Q: The target is a bacterial DUF6810 domain-containing protein.

Target sequence: MKRILLITLLILVFACGEETSSSSENTPVKKITDSGKKFSIENLKKIGFKQNYEYKVEDLPGAVSAYFGFMKNDLGEPEDYEIRFYSNHSDAVQKGKQYVDNATGENGCISKDCALWKEDLKHRIQMYDLGTLYPKYMNYIVHNNFILMCPGYTESEALIKCTIVIEKLNQ

Starting minibinder sequence: MNERLFELAEKYFEDKISSEELDELMSYLLDDPDLLEVISEEYPDEDMDDLYYFYEKRVEQDRYNQ

The two are predicted to dock like this:
Amino acid sequence: MKRILLITLLILVFACGEETSSSSENTPVKKITDSGKKFSIENLKKIGFKQNYEYKVEDLPGAVSAYFGFMKNDLGEPEDYEIRFYSNHSDAVQKGKQYVDNATGENGCISKDCALWKEDLKHRIQMYDLGTLYPKYMNYIVHNNFILMCPGYTESEALIKCTIVIEKLNQ
Amino acid sequence: MNERLFELAEKYFEDKISSEELDELMSYLLDDPDLLEVISEEYPDEDMDDLYYFYEKRVEQDRYNQ
């Protein structure tokens, strides 16, 4: 009486690997959207955003306010976000996108030498177990009058988290 | 004094705390973490999980300034 546990394990690993790898490619998600509505931090709080910190934005061109905080995911786990507010959509795109491009993604700046906005830079840096530093926010969405910077291990994962928040905000 | 601590904690739980008041509350907790237990005992029906997470994030942010 011999059990074939190896076959079952191989099947599970094979299925998981295939589905995981197929989700890392091009996403049709728009990163710049405008419904014409103006939002504030209170709208985000109403959908579960917990504000931890309010940044001084004097050196962030066009920004009206900016916040650090967290939202719980479907498992009840906190996930960190940064939110930057502008007077309108045009300002978010024209003045804000350059700064968030600099701070996010696999090629995001993690040093004062290259950061366009240097205040509180350590809040946007993640250290992994090997001591390697990466941008904490791997992607963003410009939505209406704000930019949401989203956490994730990959740019694709972070974009999905952004879309979940934007969908909740517009329900 | 505990009076100010409790005033700030109540504002936090009621979602009426200003950014400056939140910074003040966090400064007390960074200075004396045992105050988390003091708040927990005074407000046993409140969910402390969020407040613990806020405190932990401020410790992380403060650590790089030490």
């Amino acid at each position: 009486m011999k059990r074939i546990l190896l076959i079952t394990l191989l099947i599970l690993v094979f299925a998981c690997g295939e589905e995981t790898s197929s989700s890392s490619e091009n996403t049709p998600v728009k990163k710049i959207t405008d419904s014409g509505k103006k939002f504030s931090i209170e709208n985000l709080k109403k959908i579960g955003f917990k504000q931890n910190y309010e940044y001084k934005v004097e050196d962030l061109p066009g920004a009206v306010s900016a916040y650090f905080g967290f939202m719980k995911n479907d498992l009840g786990e906190p996930e960190d976000y940064e939110i930057r507010f502008y007077s309108n959509h045009s300002d978010a795109v024209q003045k804000g996108k350059q700064y968030v491009d600099n701070a996010t993604g696999e090629n995001g700046c993690i040093s004062k030498d290259c950061a366009l906005w240097k205040e509180d830079l350590k809040h946007r840096i993640q250290m992994y177990d090997l001591g390697t530093l990466y941008p904490k926010y791997m992607n963003y969405i410009v939505h209406n009058n704000f930019i949401l910077m989203c956490p994730g291990y990959t740019e694709s994962e972070a974009l999905i988290k952004c879309t979940i928040v934007i969908e909740k905000l517009n329900q | 004094m505990n009076e100010r601590l409790f005033e700030l904690a109540e504002k936090y739980f009621e979602d009426k705390i200003s950014s400056e008041e939140l910074d003040e509350l966090m400064s007390y907790l960074l200075d004396d973490p045992d105050l988390l237990e003091v708040i927990s005992e005074e407000y046993p029906d409140e969910d402390m999980d969020d407040l613990y997470y806020f405190y932990e994030k401020r410790v992380e942010q403060d650590r790089y300034n030490q």

A: All structures and binding effects here come from computation, not measurement.

Q: What does Gln61Leu do in the binder's fourth helix?

A: Predicted stability is about unchanged. Glutamine rests against target His123, and leucine keeps that contact while also reaching target Phe68, with no evident benefit. The starting design remains the template, the best design so far, on which each variant is built.

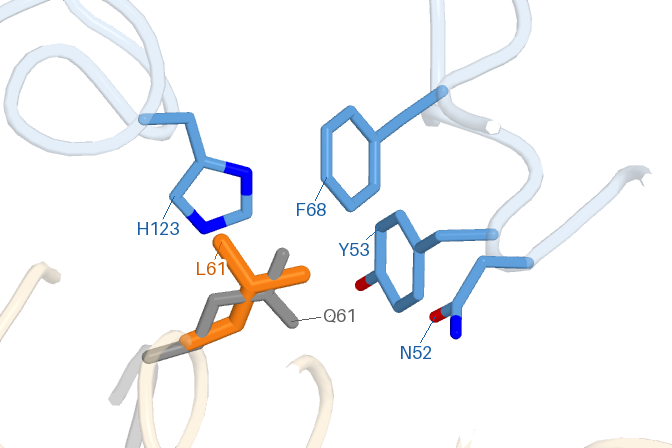
Gln61Leu is shown with the old side chain in gray, the new one in orange, and target residues including Phe68 and His123 in blue. Dashes in these pictures mark polar contacts in a single prediction; only those that persist from model to model count as bonds in the text.

Q: And Asp23Pro, in the second helix?

A: It is predicted to destabilize the complex. Aspartate only grazes target Tyr53, yet the proline variant has no reliable placement on the target. Proline lacks a backbone amide hydrogen, so it may disturb the helix.

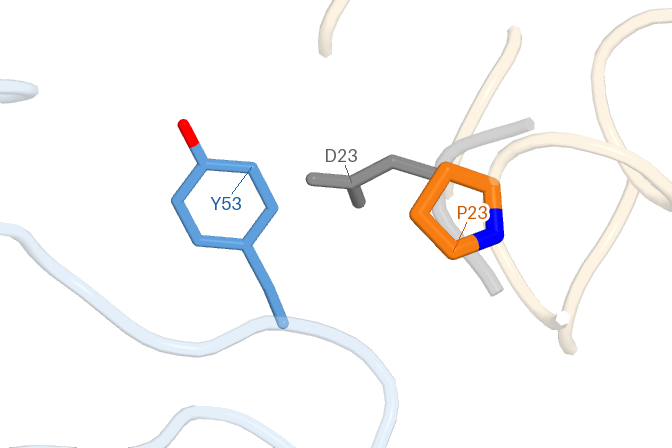
Asp23Pro is shown beside target Tyr53.

Q: What about Asp15Asn, in the loop after the first helix?

A: This mutation is predicted to stabilize the complex greatly, and the variant becomes the template. Aspartate has no lasting contact, whereas asparagine hydrogen-bonds to the backbone of target Lys45 and Phe49 and lies against target Lys45 and Lys50. The likely reason is that an amide can donate hydrogen bonds to backbone carbonyls, which a carboxylate cannot. Binder Tyr12 and Ile17 also gain backbone hydrogen bonds to the target, although a few contacts elsewhere are lost.

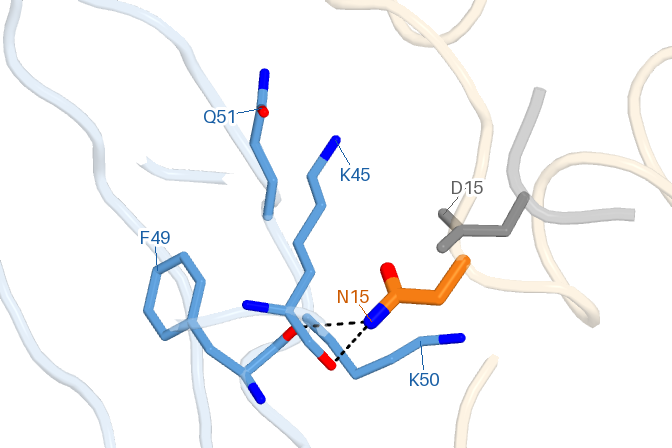
Asp15Asn is shown with target Lys45, Phe49, Lys50 and Gln51.

Q: How does Leu22Tyr fare in the second helix?

A: Strong destabilization is predicted. Leucine sits against target Gln51, while tyrosine leaves the binding arrangement uncertain. Its large ring may not fit the available space.

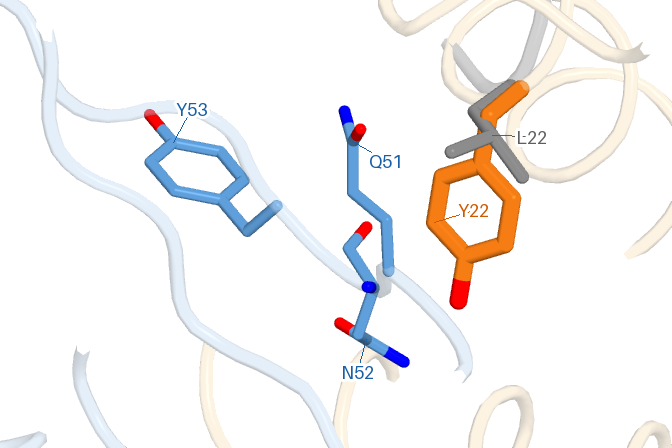
Leu22Tyr is overlaid on the template's pose, near target Gln51, Asn52 and Tyr53.

Q: Back in the loop, what happens with Asn15Tyr?

A: It is predicted to destabilize the complex severely, and no dependable bound structure emerges. Tyrosine probably cannot reproduce the compact amide's hydrogen bonds to the backbone of target Lys45 and Phe49.

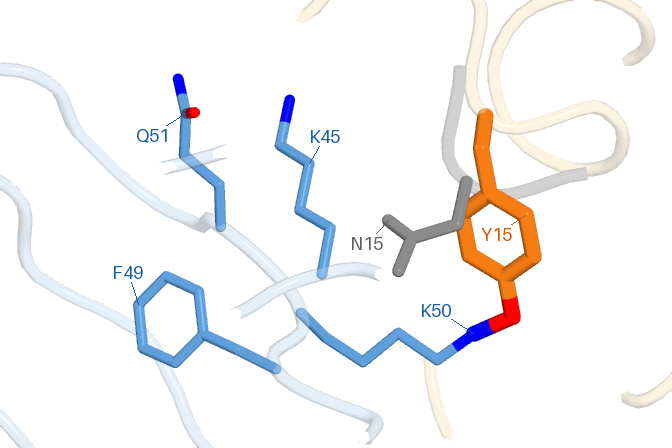
Asn15Tyr appears with target Lys45, Phe49, Lys50 and Gln51.

Q: What does Lys57Phe do in the fourth helix?

A: The complex is predicted to be destabilized. Lysine touches target Phe68 and forms a salt bridge with target Asp80, though it lies near the like charge of target Lys136. Phenylalanine keeps the Phe68 contact and adds target Asn52 and His123, but gives up the bridge. The cost could come from the lost charge or from the rigid ring's fit.

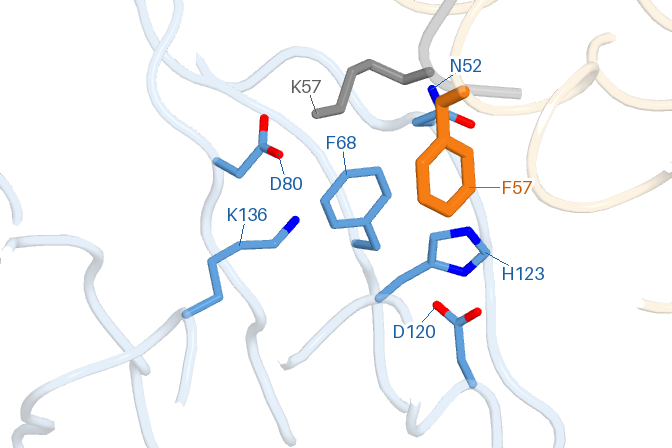
Lys57Phe is shown among target Asn52, Phe68, Asp80, His123 and Lys136.

Q: And Asn15Met in the loop?

A: The prediction is a sharply destabilized complex, with no trustworthy binding position. Methionine is flexible, but its side chain cannot donate asparagine's hydrogen bonds to the target backbone. Together with aspartate and tyrosine, this suggests that the site prefers a small hydrogen-bond donor.

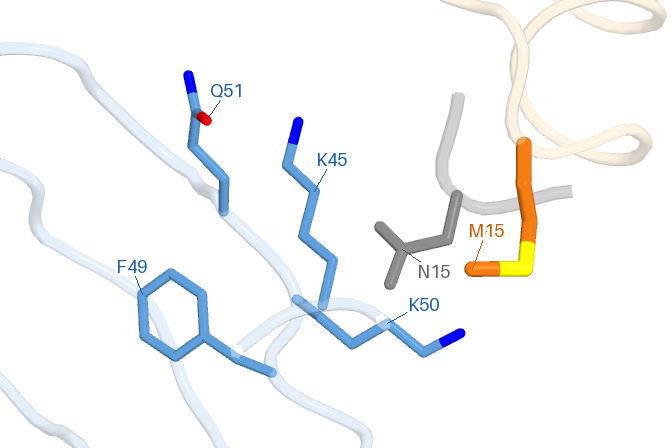
Asn15Met is drawn with target Lys45, Phe49, Lys50 and Gln51.

Q: What comes of Leu22Ile?

A: It is predicted to stabilize the complex, and it joins Asn15 in the template. Both isomers rest on target Gln51, so the direct contacts do not explain the gain. Binder Phe54 picks up a contact with target Phe70, hinting that the different branching lets the binder settle a little differently.

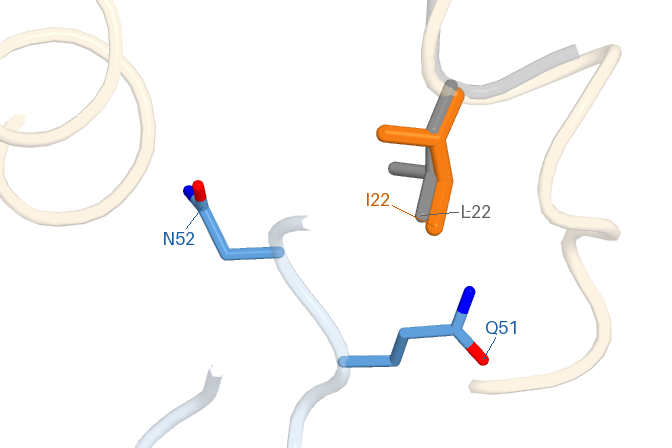
Leu22Ile is shown beside target Gln51 and Asn52.

Q: What about Tyr53Phe, in the binder's fourth helix?

A: Destabilization is predicted. Either ring lies against target Phe70 and Pro78, but only tyrosine has a hydroxyl to hydrogen-bond with target Asp80. Losing that bond is the likely cost, though binder Asp50 and Gln61 each lose a packing contact too.

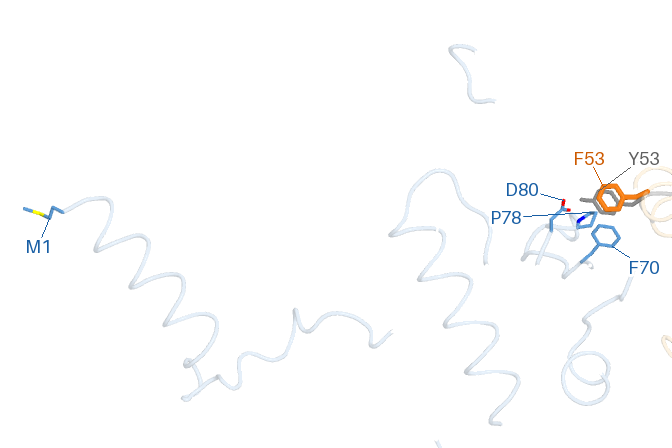
Binder Tyr53Phe is shown with target Phe70, Pro78 and Asp80.

Q: And the same exchange in the first helix, Tyr12Phe?

A: This is also predicted to destabilize the complex. Tyrosine leans on target Lys50 and shares a backbone hydrogen bond with it, while phenylalanine only brushes it. That loss may contribute, and the contacts gained in the fourth helix apparently do not compensate.

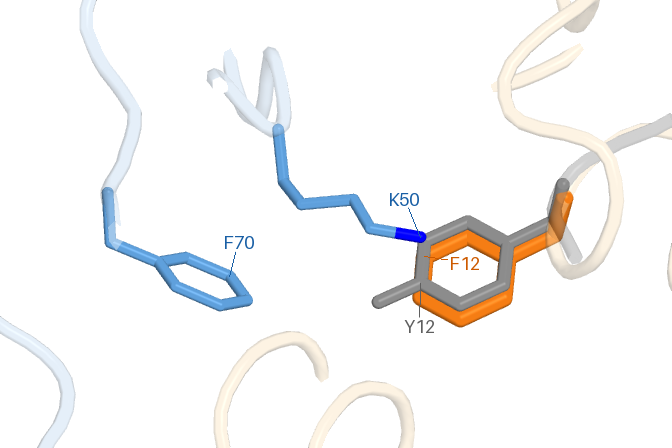
Tyr12Phe appears with target Lys50 and Phe70.

Q: How does Ile22His turn out?

A: It is predicted to destabilize the complex heavily. Isoleucine contacts target Gln51, but the histidine variant cannot be placed with confidence. Taken with the tyrosine result, this suggests that an aliphatic side chain suits the spot better than a ring bearing polar groups.

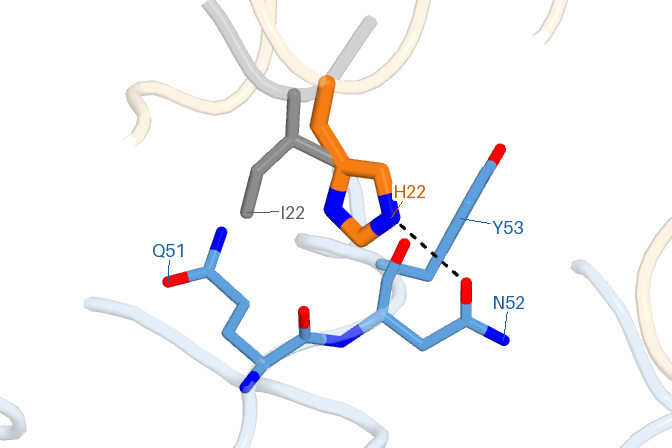
Ile22His is shown near target Gln51, Asn52 and Tyr53.

Q: What does Tyr53Met do in the binder?

A: The modelled complex is destabilized. Methionine still reaches target Phe70 and Pro78, but the hydrogen bond to target Asp80 disappears, as does binder Asp50's contact with Phe70. As with phenylalanine, nonpolar packing alone seems unable to replace tyrosine.

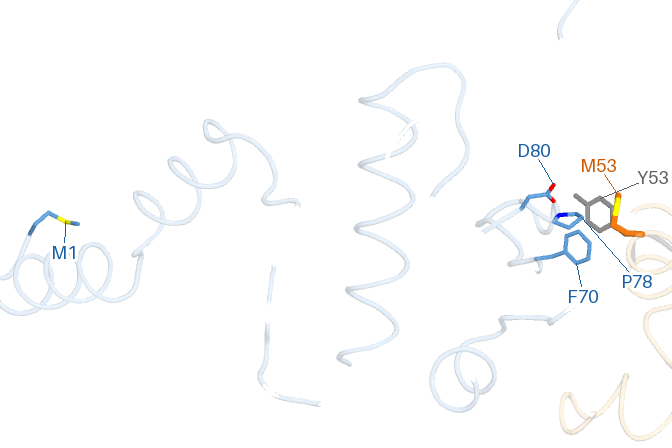
Binder Tyr53Met is drawn with target Phe70, Pro78 and Asp80.

Q: And next door, Phe54Ala?

A: Alanine is predicted to stabilize the complex, so the template now carries Asn15, Ile22 and Ala54. Packing against target Asn52 is lost, but the backbone hydrogen bond to it and the contact with target Phe70 remain. Binder Asp50 switches its salt bridge from target Lys50 to Lys72, and binder Tyr53 gains packing against target Asp80. Removing the bulky ring may let the helix seat more comfortably on the target's strands.

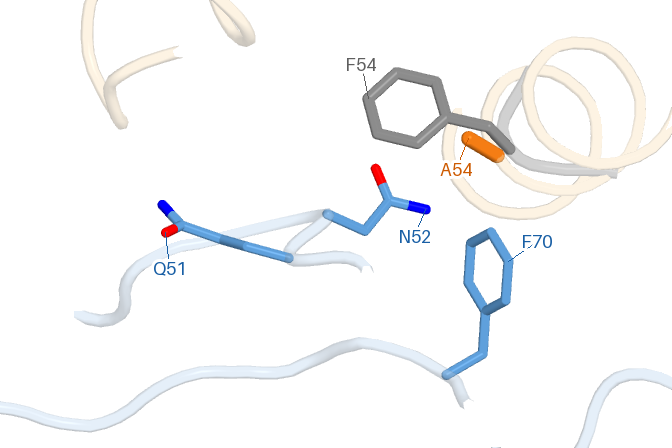
Phe54Ala is shown with target Gln51, Asn52 and Phe70.

Q: What happens with Lys57Leu?

A: Predicted stability holds about level, and the template keeps lysine. Leucine retains target Phe68 and adds target Asn52 and Phe70. That packing, plus relief from the charge of target Lys136, may offset the lost salt bridge with target Asp80. A positive charge therefore looks dispensable, at least on this template.

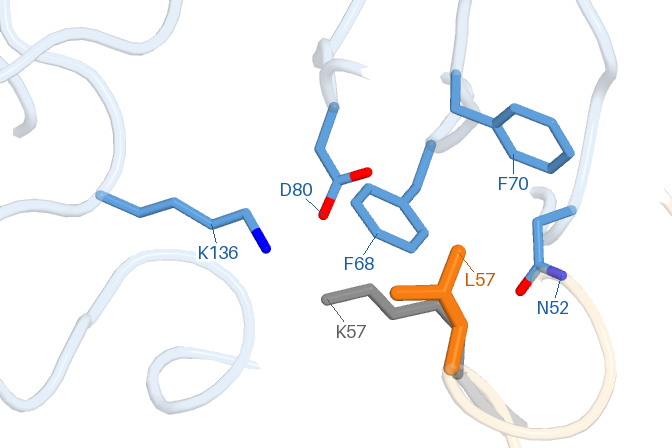
Lys57Leu appears among target Asn52, Phe68, Phe70, Asp80 and Lys136.

Q: What about Tyr12Ile?

A: It makes little difference to predicted stability, so tyrosine stays. Isoleucine loses the contacts with target Lys50 and finds no steady replacement, while binder Asp50 regains its salt bridge to that lysine. The contacts do not clearly explain why isoleucine is tolerated and phenylalanine is not, and the two variants come from different templates.

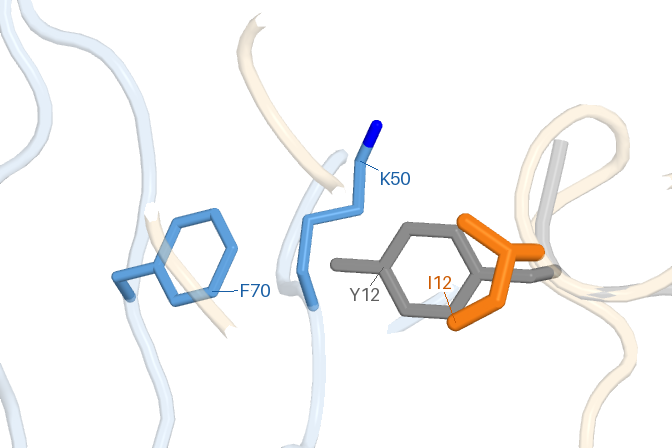
Tyr12Ile is shown with target Lys50 and Phe70.

Q: How does Ser19Lys fare in the second helix?

A: A large destabilization is predicted. Serine hydrogen-bonds to target Gln51 and Glu54. Lysine loses both bonds and merely rests against Glu54, forming no salt bridge despite the opposite charge. Binder Asn15 also loses touch with target Lys50. A short hydroxyl side chain probably fits here in a way that a long one cannot.

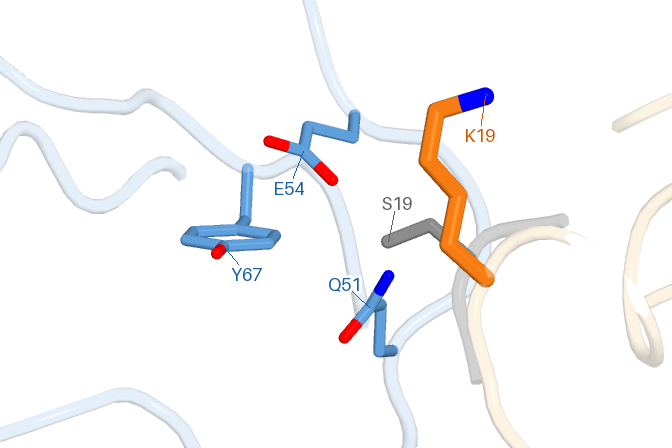
Ser19Lys is drawn with target Gln51, Glu54 and Tyr67.

Q: And Asp50Leu, in the fourth helix?

A: The predicted effect is roughly neutral, and the template is unchanged. Aspartate touches target Lys50 and Phe70 and pairs with the charge of target Lys72. Leucine keeps the Lys50 contact and reaches target Pro78, so nonpolar packing may stand in for the salt bridge.

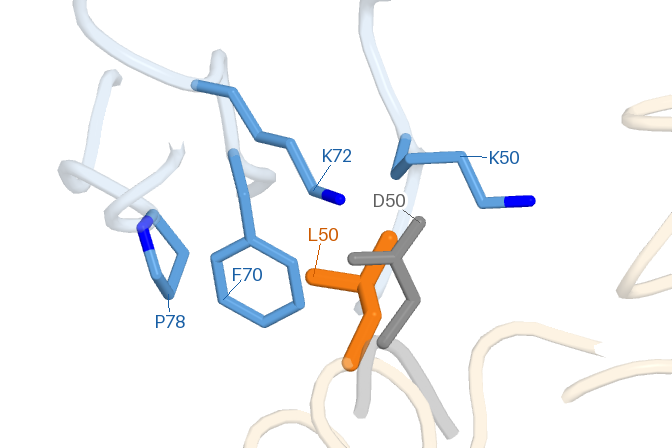
Asp50Leu is shown with target Lys50, Phe70, Lys72 and Pro78.

Q: Which design is best overall?

A: It is Asp15Asn/Leu22Ile/Phe54Ala, which has a confidently modelled interface and is predicted to form a far more stable complex than the starting design.

Final sequence: MNERLFELAEKYFENKISSEEIDELMSYLLDDPDLLEVISEEYPDEDMDDLYYAYEKRVEQDRYNQ

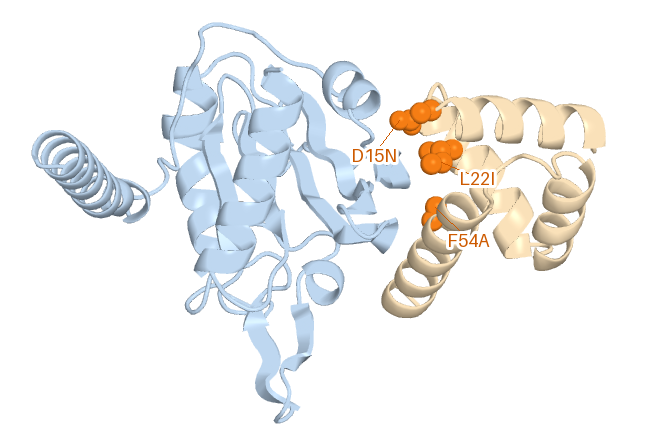
The whole final complex is shown with the target in pale blue, the binder in pale orange, and the Asp15Asn/Leu22Ile/Phe54Ala side chains as orange spheres.

Q: What does this target want from a binder?

A: The predictions favor compact hydrogen-bonding side chains at two binder positions: Asn15 for the backbone of target Lys45 and Phe49, and Ser19 for target Gln51 and Glu54. They also favor isoleucine at binder position 22, beside target Gln51 and Asn52. In the fourth helix they prefer Tyr53, whose ring covers target Phe70 and Pro78 while its hydroxyl reaches target Asp80, with a small alanine next to it at 54.

Binder positions 50, 57 and 61 each tolerate leucine, and 12 tolerates isoleucine, without predicted gain. The predictions weigh most heavily against aspartate, tyrosine or methionine at 15, lysine at 19, and tyrosine or histidine at 22. They also disfavor proline at 23, phenylalanine at 12 or 57, and losing the hydroxyl at 53.